A binder to this site on acylphosphatase had to cover a chemically mixed surface: exposed β-strands on which small hydrophobic side chains and a phenylalanine lay beside acidic and basic residues, bordered by a loop bearing a tyrosine and an aspartate. The binder was an antibody Fv, and the effect of each edit was inferred from computed structures and computed rankings, not measured.

Target sequence: MRPSAFPSWSPPARSRTPSLASPERRRLKAEIFGDVQGVGFRYFAQSHARRLGLEGYVRNRYDGAVEVEAEGSADALEGFLDLLRQGPRAARIQDVAVAWLPARGDLGPFGVRG

Starting Fv: VH: EVKLLESGPGLVQPSQTLSLTCTVSGFSVSVYAVSWVRQPPGKGLEWIAAILQKDRTAYNSALKSRLSINRDTSKSQVFLKMNSLQTEDTAIYFCTREPNVEDGSYWGPGTMVTVSS VL: DIQMTQSPPSLSASLGDKVTITCQASQDIDDDLAWYQQKPGKAPRQLIRYASDLDLGTPSRFSGSGSGRDFSFSISNVASEDIASYYCLQEEEGLTFGAGTKLEIK

Modelled complex:
């Protein structure tokens, strides 16, 4: 089950203050596998990332996967990941690999690479 | 848990065709790329071929005329054939799944192929 | 095809040393370069991708840098478990390993 960072039901220990997750910057790296190239995925990712105020990039990989790396608020990144798991209408997503990383501040405005 | 295991003939004669099988578990061979890499004794690594999503294939250009790679998703297997074997094709042959950000790279233990008269 | 020129072919180091290995690509490969470690008798393991990004579980004493055609890999504070051969791999067009560097501890 995705992610065992969310094991069987236990109350999340979070947060009382609605803004606690908002100001803190995090970094997300996602790799999307399936029928995901040539279906508008990079435009989809760029459009949503820019609307969410995220820095980073999206690129097509040699193996057919789409790779995304993004930095921003935890809330924006979680929303972005949900959108990546959905993908554009023409995509067929078969797996998504995800890593949460410390922010480094080195990504720049969200753009398409390669 | 991701695992890969190579199987092959061990000893073959020059001019024969090598057939190798990579049997995998823990991932779908239709979703993740699988490559073959070889290593002659005491020498470096040489990438040979890959099978990618949508049955796309890639081959080392120096070997391409002798190679074919394919898969059987229902058996979780990837196959490599190499024609016209010569003694310089003696090597350990590995199959490998390309890494992802959650769990890095996975390699089989390799299988030794000796090409000798 | 893209050729990778890796040097040196071998290194001798003392425990605690810093060592550096280089790879040069025959054409611009952006940052599409990985570094692999292979301990004797074992399958290779990827340590670094995209020239400088440490894979999960790679100790922080390993580092990589470069883009374009010129790339470096360094081990600071070399330890006995670092005895291995090290390879660069370009992933821009096809896949090409460098010739490798054997690290020994003297």
């Amino acid at each position: 089950m995705r992610p065992s960072a969310f094991p069987s039901w236990s109350p999340p220990a979070r947060s009382r203050t609605p803004s606690l997750a908002s100001p803190e910057r995090r970094r997300l790296k996602a790799e999307i596998f399936g029928d995901v190239q040539g279906v508008g995925f990079r435009y989809f990712a760029q459009s949503h990332a820019r609307r969410l105020g995220l820095e980073g990039y999206v690129r097509n990989r040699y193996d057919g996967a789409v790779e995304v790396e993004a930095e921003g608020s935890a809330d924006a990144l979680e929303g972005f990941l949900d959108l990546l798991r959905q993908g554009p209408r023409a995509a067929r997503i078969q797996d998504v690999a995800v890593a949460w990383l410390p922010a480094r501040g080195d990504l720049g405005p969200f753009g398409v690479r390669g | 848990e991701v695992k890969l295991l190579e199987s092959g003939p061990g000893l073959v004669q020059p001019s024969q065709t090598l057939s190798l099988t990579c049997t995998v578990s823990g991932f779908s061979v239709s979703v993740y790329a699988v490559s073959w890499v070889r290593q002659p004794p005491g020498k470096g690594l040489e990438w040979i071929a890959a099978i990618l999503q949508k049955d796309r294939t890639a081959y080392n250009s120096a070997l391409k005329s002798r190679l074919s790679i394919n898969r059987d998703t229902s058996k979780s297997q990837v196959f490599l054939k190499m024609n016209s074997l010569q003694t310089e094709d003696t090597a350990i042959y590995f199959c490998t799944r390309e890494p992802n950000v959650e769990d890095g790279s996975y390699w089989g233990p390799g299988t030794m192929v000796t090409v000798s008269s | 095809d893209i050729q990778m020129t890796q040097s040196p072919p071998s290194l001798s180091a003392s425990l605690g040393d810093k060592v550096t290995i280089t790879c040069q690509a025959s054409q611009d490969i952006d940052d599409d370069l990985a570094w692999y470690q292979q301990k004797p008798g074992k399958a290779p393991r990827q340590l670094i991708r995209y020239a400088s990004d440490l894979d999960l579980g790679t100790p922080s004493r390993f580092s990589g840098s470069g883009s374009g055609r010129d790339f470096s890999f360094s081990i600071s504070n070399v330890a006995s478990e670092d005895i291995a051969s090290y390879y660069c791999l370009q992933e821009e067009e096809g896949l090409t390993f460098g010739a490798g560097t054997k690290l020994e501890i003297k």

Numbering runs sequentially along each chain rather than by an antibody scheme. Binder residues are marked HC (heavy chain) or LC (light chain), and unmarked residues belong to the target.

In the starting model, CDR-H1 lay against target Phe33, Gln94 and Asp95, CDR-H2 reached Asp35, Tyr62 and Asp63, and CDR-H3 covered Glu31 and the strand from Ala97 to Ala99. The light chain faced mostly charged residues, including Arg59 and Glu67. This design served as the first lead, and each mutant was made from and compared with the current lead.

The paired CDR-H3 edits HC Val101Thr and HC Glu102Met were predicted to destabilize the complex. HC Val101 had packed against target Lys29, Glu31 and Ala97 to Ala99, with a backbone hydrogen bond to Glu31; the more polar threonine retained only Lys29. Methionine lay along Ala97 to Ala99 but lacked the glutamate's hydrogen bond to the Val98 backbone. Either loss could have been responsible.

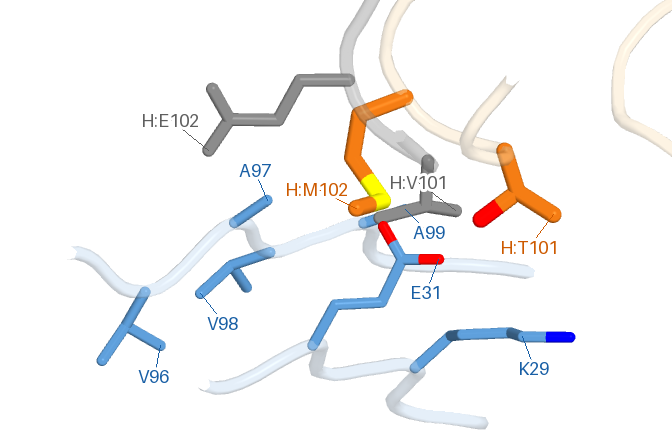
HC Val101Thr and HC Glu102Met near target Lys29, Glu31 and Val96 to Ala99, with old side chains in gray, new ones in orange and target residues in blue. Throughout, dashed lines are the polar contacts of just the one model drawn; the description keeps to bonds found in a majority of the models.

HC Glu102Leu alone was also predicted to be destabilizing, and the mutant could not be placed reliably on the target. Leucine might seem suited to Ala97 and Val98, but like methionine its side chain cannot hydrogen-bond to an exposed backbone, suggesting that this position needed a polar tip.

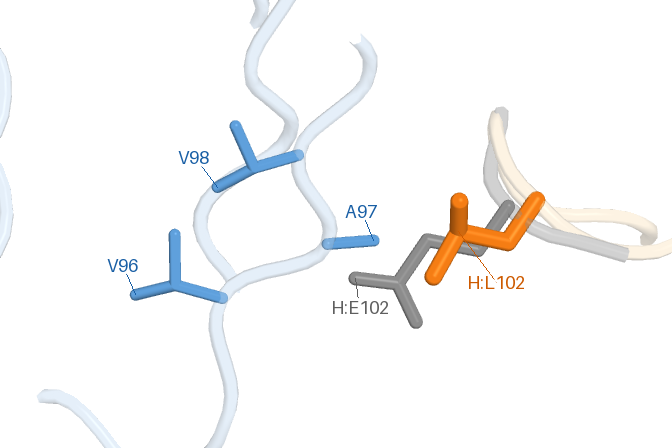
HC Glu102Leu beside target Val96, Ala97 and Val98.

With HC Asn100Tyr in CDR-H3, predicted stability was essentially unchanged. Asparagine had rested on target Phe33 and Ala97. Tyrosine kept Phe33, gave up Ala97, reached Glu31, Arg61 and Asp63, and hydrogen-bonded to Asp63. CDR-H2 meanwhile lost packing against Tyr62 and Gly34, which may have offset these gains. The edit was not retained.

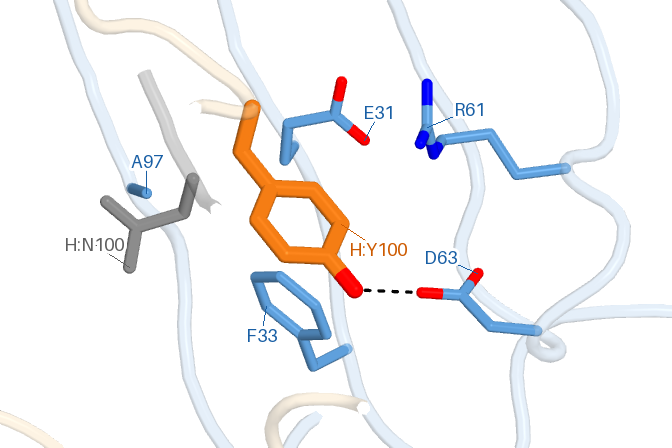
HC Asn100Tyr among target Glu31, Phe33, Arg61, Asp63 and Ala97.

Combining HC Leu52Tyr with HC Lys54Arg in CDR-H2 was predicted to destabilize the complex severely, leaving no dependable binding mode. The leucine had packed against target Tyr62 and Asp63, and the lysine had formed a salt bridge with Asp35. Arginine preserves that charge, so crowding by the larger tyrosine was plausible, but the edits were not separated.

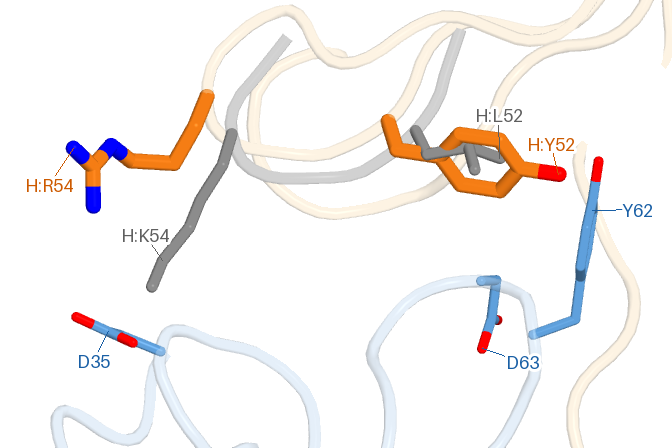
HC Leu52Tyr and HC Lys54Arg, laid onto the earlier pose, near target Asp35, Tyr62 and Asp63.

HC Lys54Tyr made no appreciable difference to predicted stability. The salt bridge to target Asp35 disappeared, and the ring only grazed Gly34, Asp35 and Val36; LC Asp31 also lost its salt bridge to Arg59. A positive charge at HC position 54 thus appeared dispensable in this mutant, although the current lead kept its lysine.

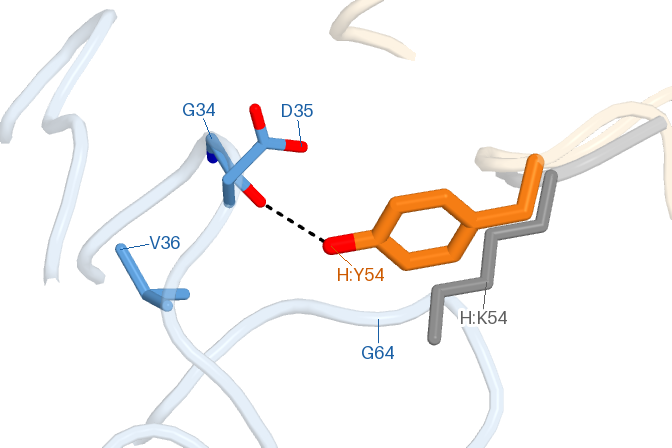
HC Lys54Tyr near target Gly34, Asp35, Val36 and Gly64, with the old binder laid onto the new pose.

Together, HC Ser30Thr in CDR-H1 and HC Pro99Gly in CDR-H3 were predicted to stabilize the complex, and this mutant became the current lead. Threonine, like serine, only brushed target Gln94. Proline had made no consistent contact, whereas glycine came just within reach of Glu31 and Arg61. Neighboring HC Glu98 gained packing against Asp63, while LC Asp31 lost its salt bridge to Arg59. A more flexible CDR-H3 may have settled better, but neither edit could be credited individually.

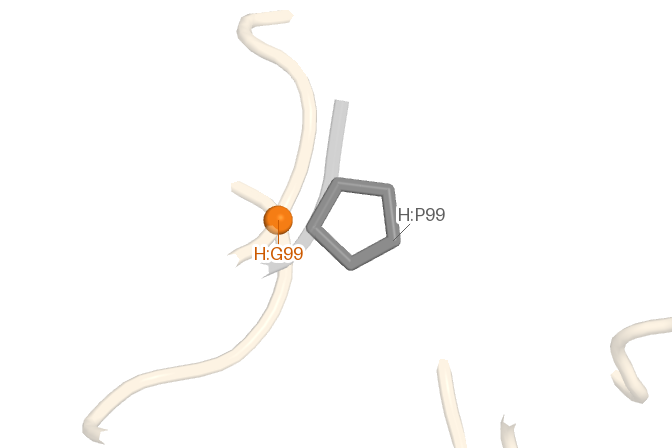
HC Pro99Gly, with no target residue close enough to be drawn.

A large predicted destabilization followed the CDR-H1 edits HC Thr30Gln and HC Ala33His, and no convincing complex was modelled. The original residues had made only marginal contact, threonine with target Gln94 and alanine with Asp63. Both replacements were larger, so either might have exceeded the available space.

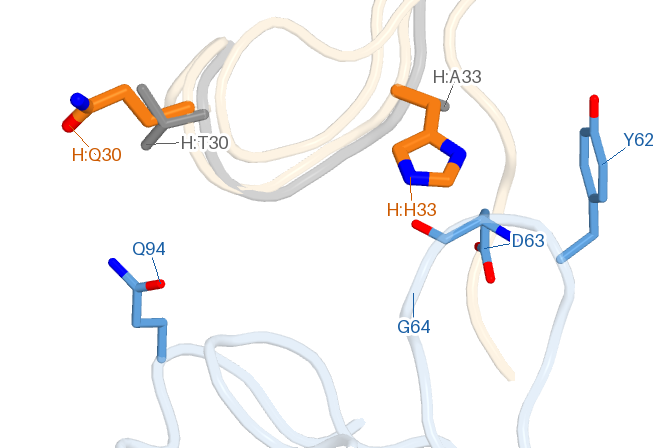
HC Thr30Gln and HC Ala33His, laid onto the earlier pose, near target Tyr62, Asp63, Gly64 and Gln94.

HC Lys54Val was predicted to destabilize the complex markedly. The salt bridge to target Asp35 was lost, valine found no stable contact, and the Fv shifted on the target. Because tyrosine had been tolerated in the earlier lead, lost charge seemed an incomplete explanation; the short, branched valine may also have lacked the reach to touch the target.

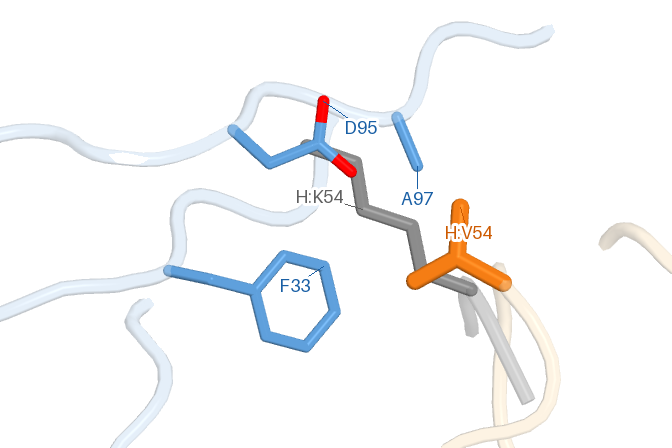
HC Lys54Val with target Phe33, Asp95 and Ala97, the old binder laid onto the new pose.

On its own, HC Ala33Arg was predicted to be strongly destabilizing and yielded no trustworthy pose. Alanine had sat at the edge of contact with target Asp63, a seemingly attractive partner for arginine. Together with the histidine-containing mutant, this suggested that the position had little room for a large side chain, whatever its charge.

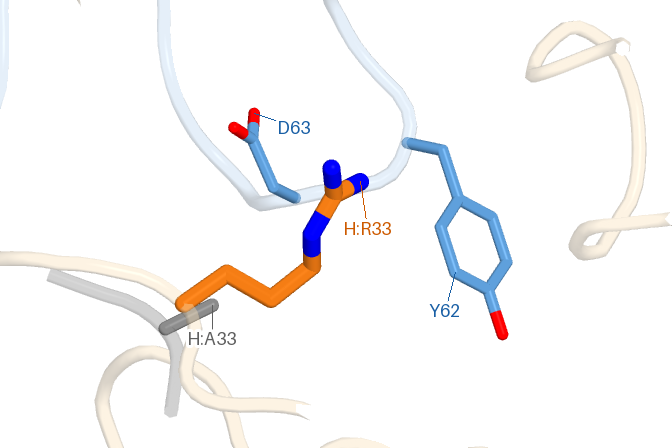
HC Ala33Arg beside target Tyr62 and Asp63.

In CDR-L3, LC Gly94Tyr was predicted to destabilize the complex. The ring turned a glancing contact with target Tyr62 into real packing, and HC Glu98 also engaged Tyr62. However, HC Glu98 lost its packing against Asp63 and the salt bridge it made to Arg61 in the current lead, and HC Tyr32 lost packing against Asp95. The local gain apparently came at the heavy chain's expense.

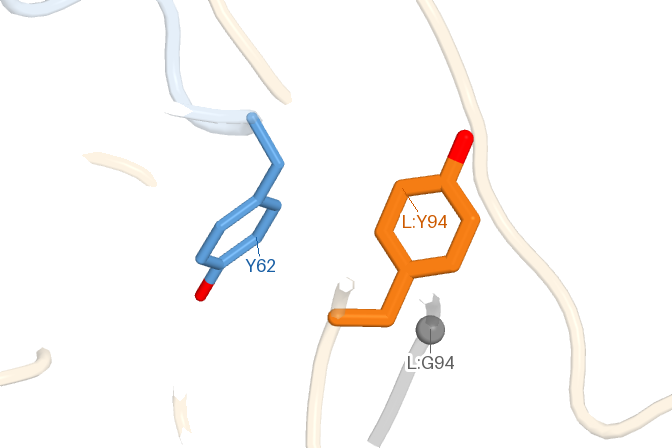
LC Gly94Tyr beside target Tyr62.

The adjacent edit LC Leu95Tyr was predicted to stabilize the complex and was carried forward. Leucine had made no persistent target contact, whereas tyrosine packed against Tyr62. The only other contact change was the loss of a like-charge approach between LC Arg49 and target Arg61. From this position, an aromatic ring seemed able to reach Tyr62 without disturbing the heavy chain.

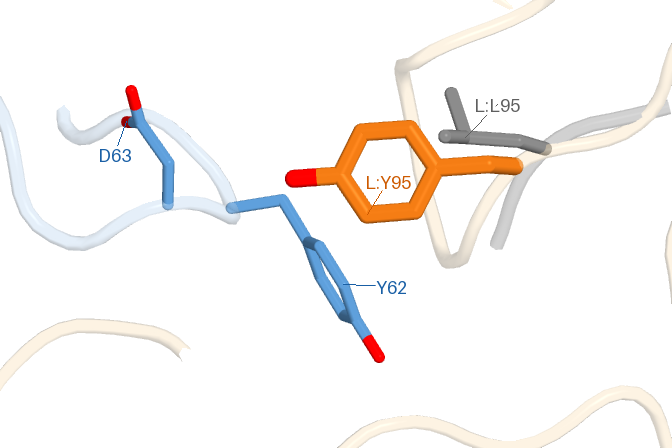
LC Leu95Tyr near target Tyr62 and Asp63.

For HC Asn100His, the prediction was a less stable complex. Histidine made a backbone hydrogen bond to target Glu31 but abandoned the packing against Phe33 and Ala97. Although HC Gln53 gained hydrogen bonds to the backbone of Asp63 and Gly64, the HC Glu98 salt bridge to Arg61 and the HC Glu102 hydrogen bond to Val98 both disappeared. Unlike tyrosine, this ring had left Phe33, which may explain the poorer result.

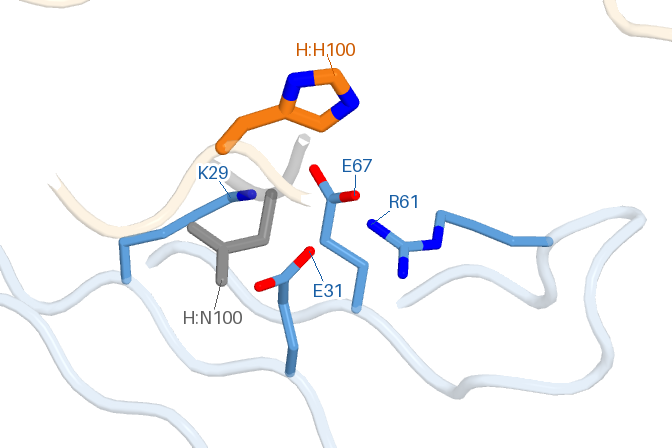
HC Asn100His near target Lys29, Glu31, Arg61 and Glu67, with the old binder laid onto the new pose.

HC Arg56Asn in CDR-H2, paired with LC Tyr95Arg, was predicted to destabilize the complex greatly, and the pose became uncertain. Both original residues had engaged target Tyr62, the arginine by hydrogen-bonding to its backbone and the tyrosine by packing. Altering both probably loosened the hold on this loop, although the share of each edit was unknown.

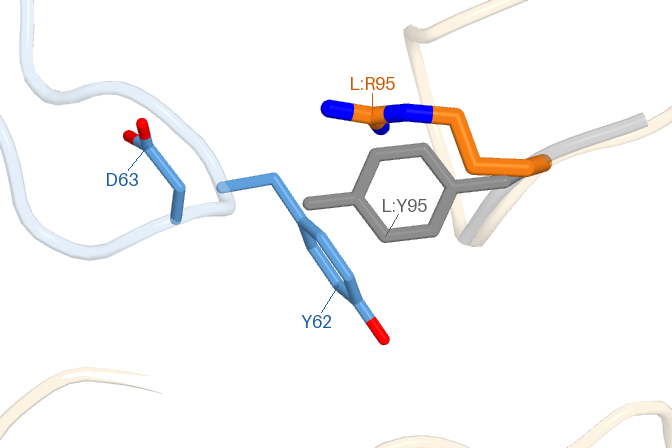
LC Tyr95Arg, laid onto the earlier pose, near target Tyr62 and Asp63.

Predicted stability was about the same after LC Glu91Asp in CDR-L3, and the edit was not kept. Both acids only skimmed target Tyr62, so shortening the side chain while preserving its charge presumably changed little.

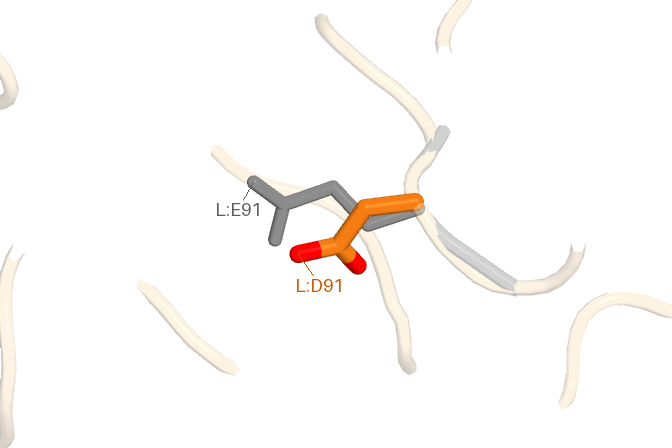
LC Glu91Asp, with no target residue near enough to be drawn.

HC Lys54Asn was predicted to cause a large destabilization, with no well-defined pose remaining. Asparagine could not replace the salt bridge to target Asp35. Polar asparagine and nonpolar valine had now both fared badly while tyrosine had been tolerated, consistent with a need for length at this position.

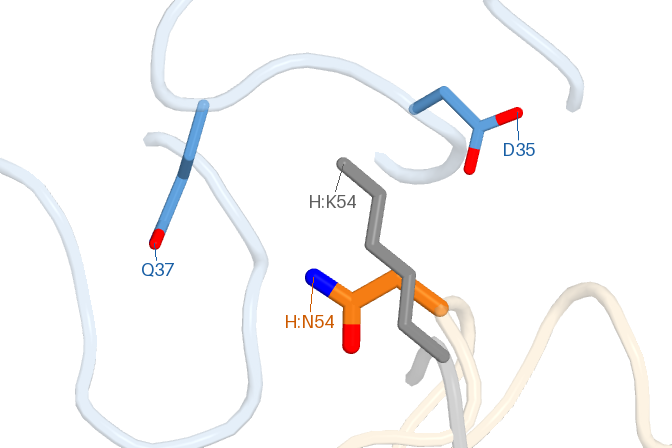
HC Lys54Asn near target Asp35 and Gln37.

HC Asn100Thr was predicted to stabilize the complex, and the mutant became the current lead. Threonine preserved the packing against target Phe33 and Ala97, and HC Gln53 gained a backbone-to-backbone hydrogen bond with Asp63. The contacts at the edited position did not themselves explain the gain. A compact side chain with a methyl group may have suited this nonpolar patch better than an amide or either ring.

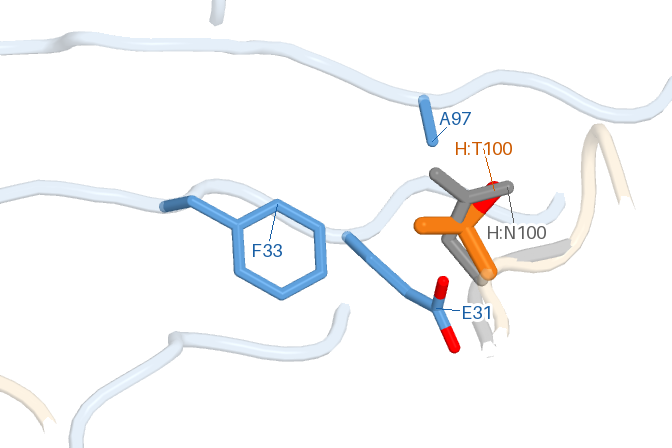
HC Asn100Thr with target Glu31, Phe33 and Ala97.

LC Tyr50Phe in CDR-L2 was predicted to destabilize the complex sharply, and no reliable pose was obtained. In the current lead, this tyrosine packed against target Lys29, Glu31 and Glu67 and hydrogen-bonded to Glu31 and Arg61. Phenylalanine lacks only the hydroxyl, suggesting that a ring among these charged residues needed to hydrogen-bond as well as pack.

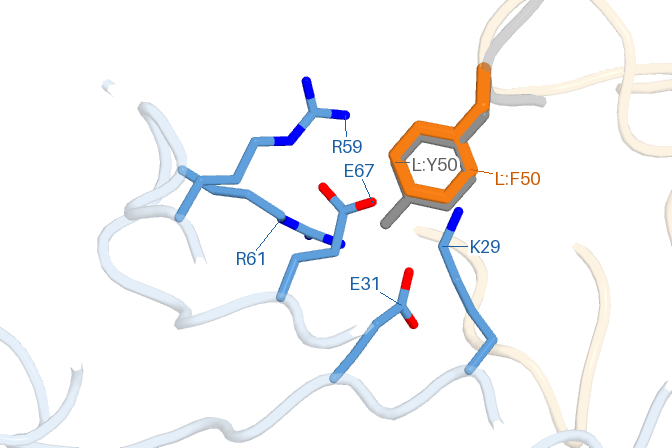
LC Tyr50Phe, laid onto the earlier pose, among target Lys29, Glu31, Arg59, Arg61 and Glu67.

The best design overall carried HC Ser30Thr, HC Pro99Gly, HC Asn100Thr and LC Leu95Tyr. Its complex was modelled with confidence and predicted to be far more stable than the starting one.

Final Fv: VH: EVKLLESGPGLVQPSQTLSLTCTVSGFSVTVYAVSWVRQPPGKGLEWIAAILQKDRTAYNSALKSRLSINRDTSKSQVFLKMNSLQTEDTAIYFCTREGTVEDGSYWGPGTMVTVSS VL: DIQMTQSPPSLSASLGDKVTITCQASQDIDDDLAWYQQKPGKAPRQLIRYASDLDLGTPSRFSGSGSGRDFSFSISNVASEDIASYYCLQEEEGYTFGAGTKLEIK

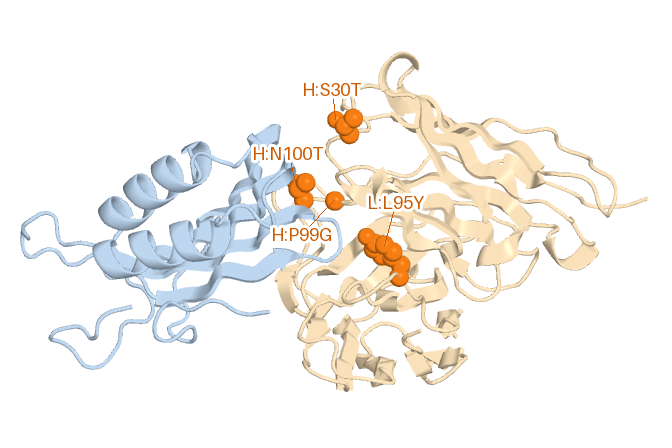
The whole final complex, with the target in pale blue, the binder in pale orange and side chains that differ from the start as orange spheres.

Across the target's strands, the predictions favored a compact threonine at HC 100 against Phe33 and Ala97, followed by nonpolar HC Val101 and by HC Glu102 hydrogen-bonding to the Val98 backbone. HC Gly99 was favored jointly with HC Thr30. The charged patch around Glu31 and Arg61 was best served by LC Tyr50 with its hydroxyl and by the HC Glu98 salt bridge. The Tyr62 loop favored an aromatic ring at LC 95, supported by HC Leu52, HC Gln53 and HC Arg56, while Asp35 favored a long residue at HC 54, with lysine retained. HC Val31 and HC Tyr32 on Phe33, and the CDR-L1 aspartates at Arg59, also contributed contacts but were never varied.

The predictions disfavored bulk at HC 33 or LC 94, short side chains at HC 54, histidine at HC 100, hydrophobic replacements at HC 102 and removal of the LC Tyr50 hydroxyl. In general, they favored added packing only where the surrounding contacts survived.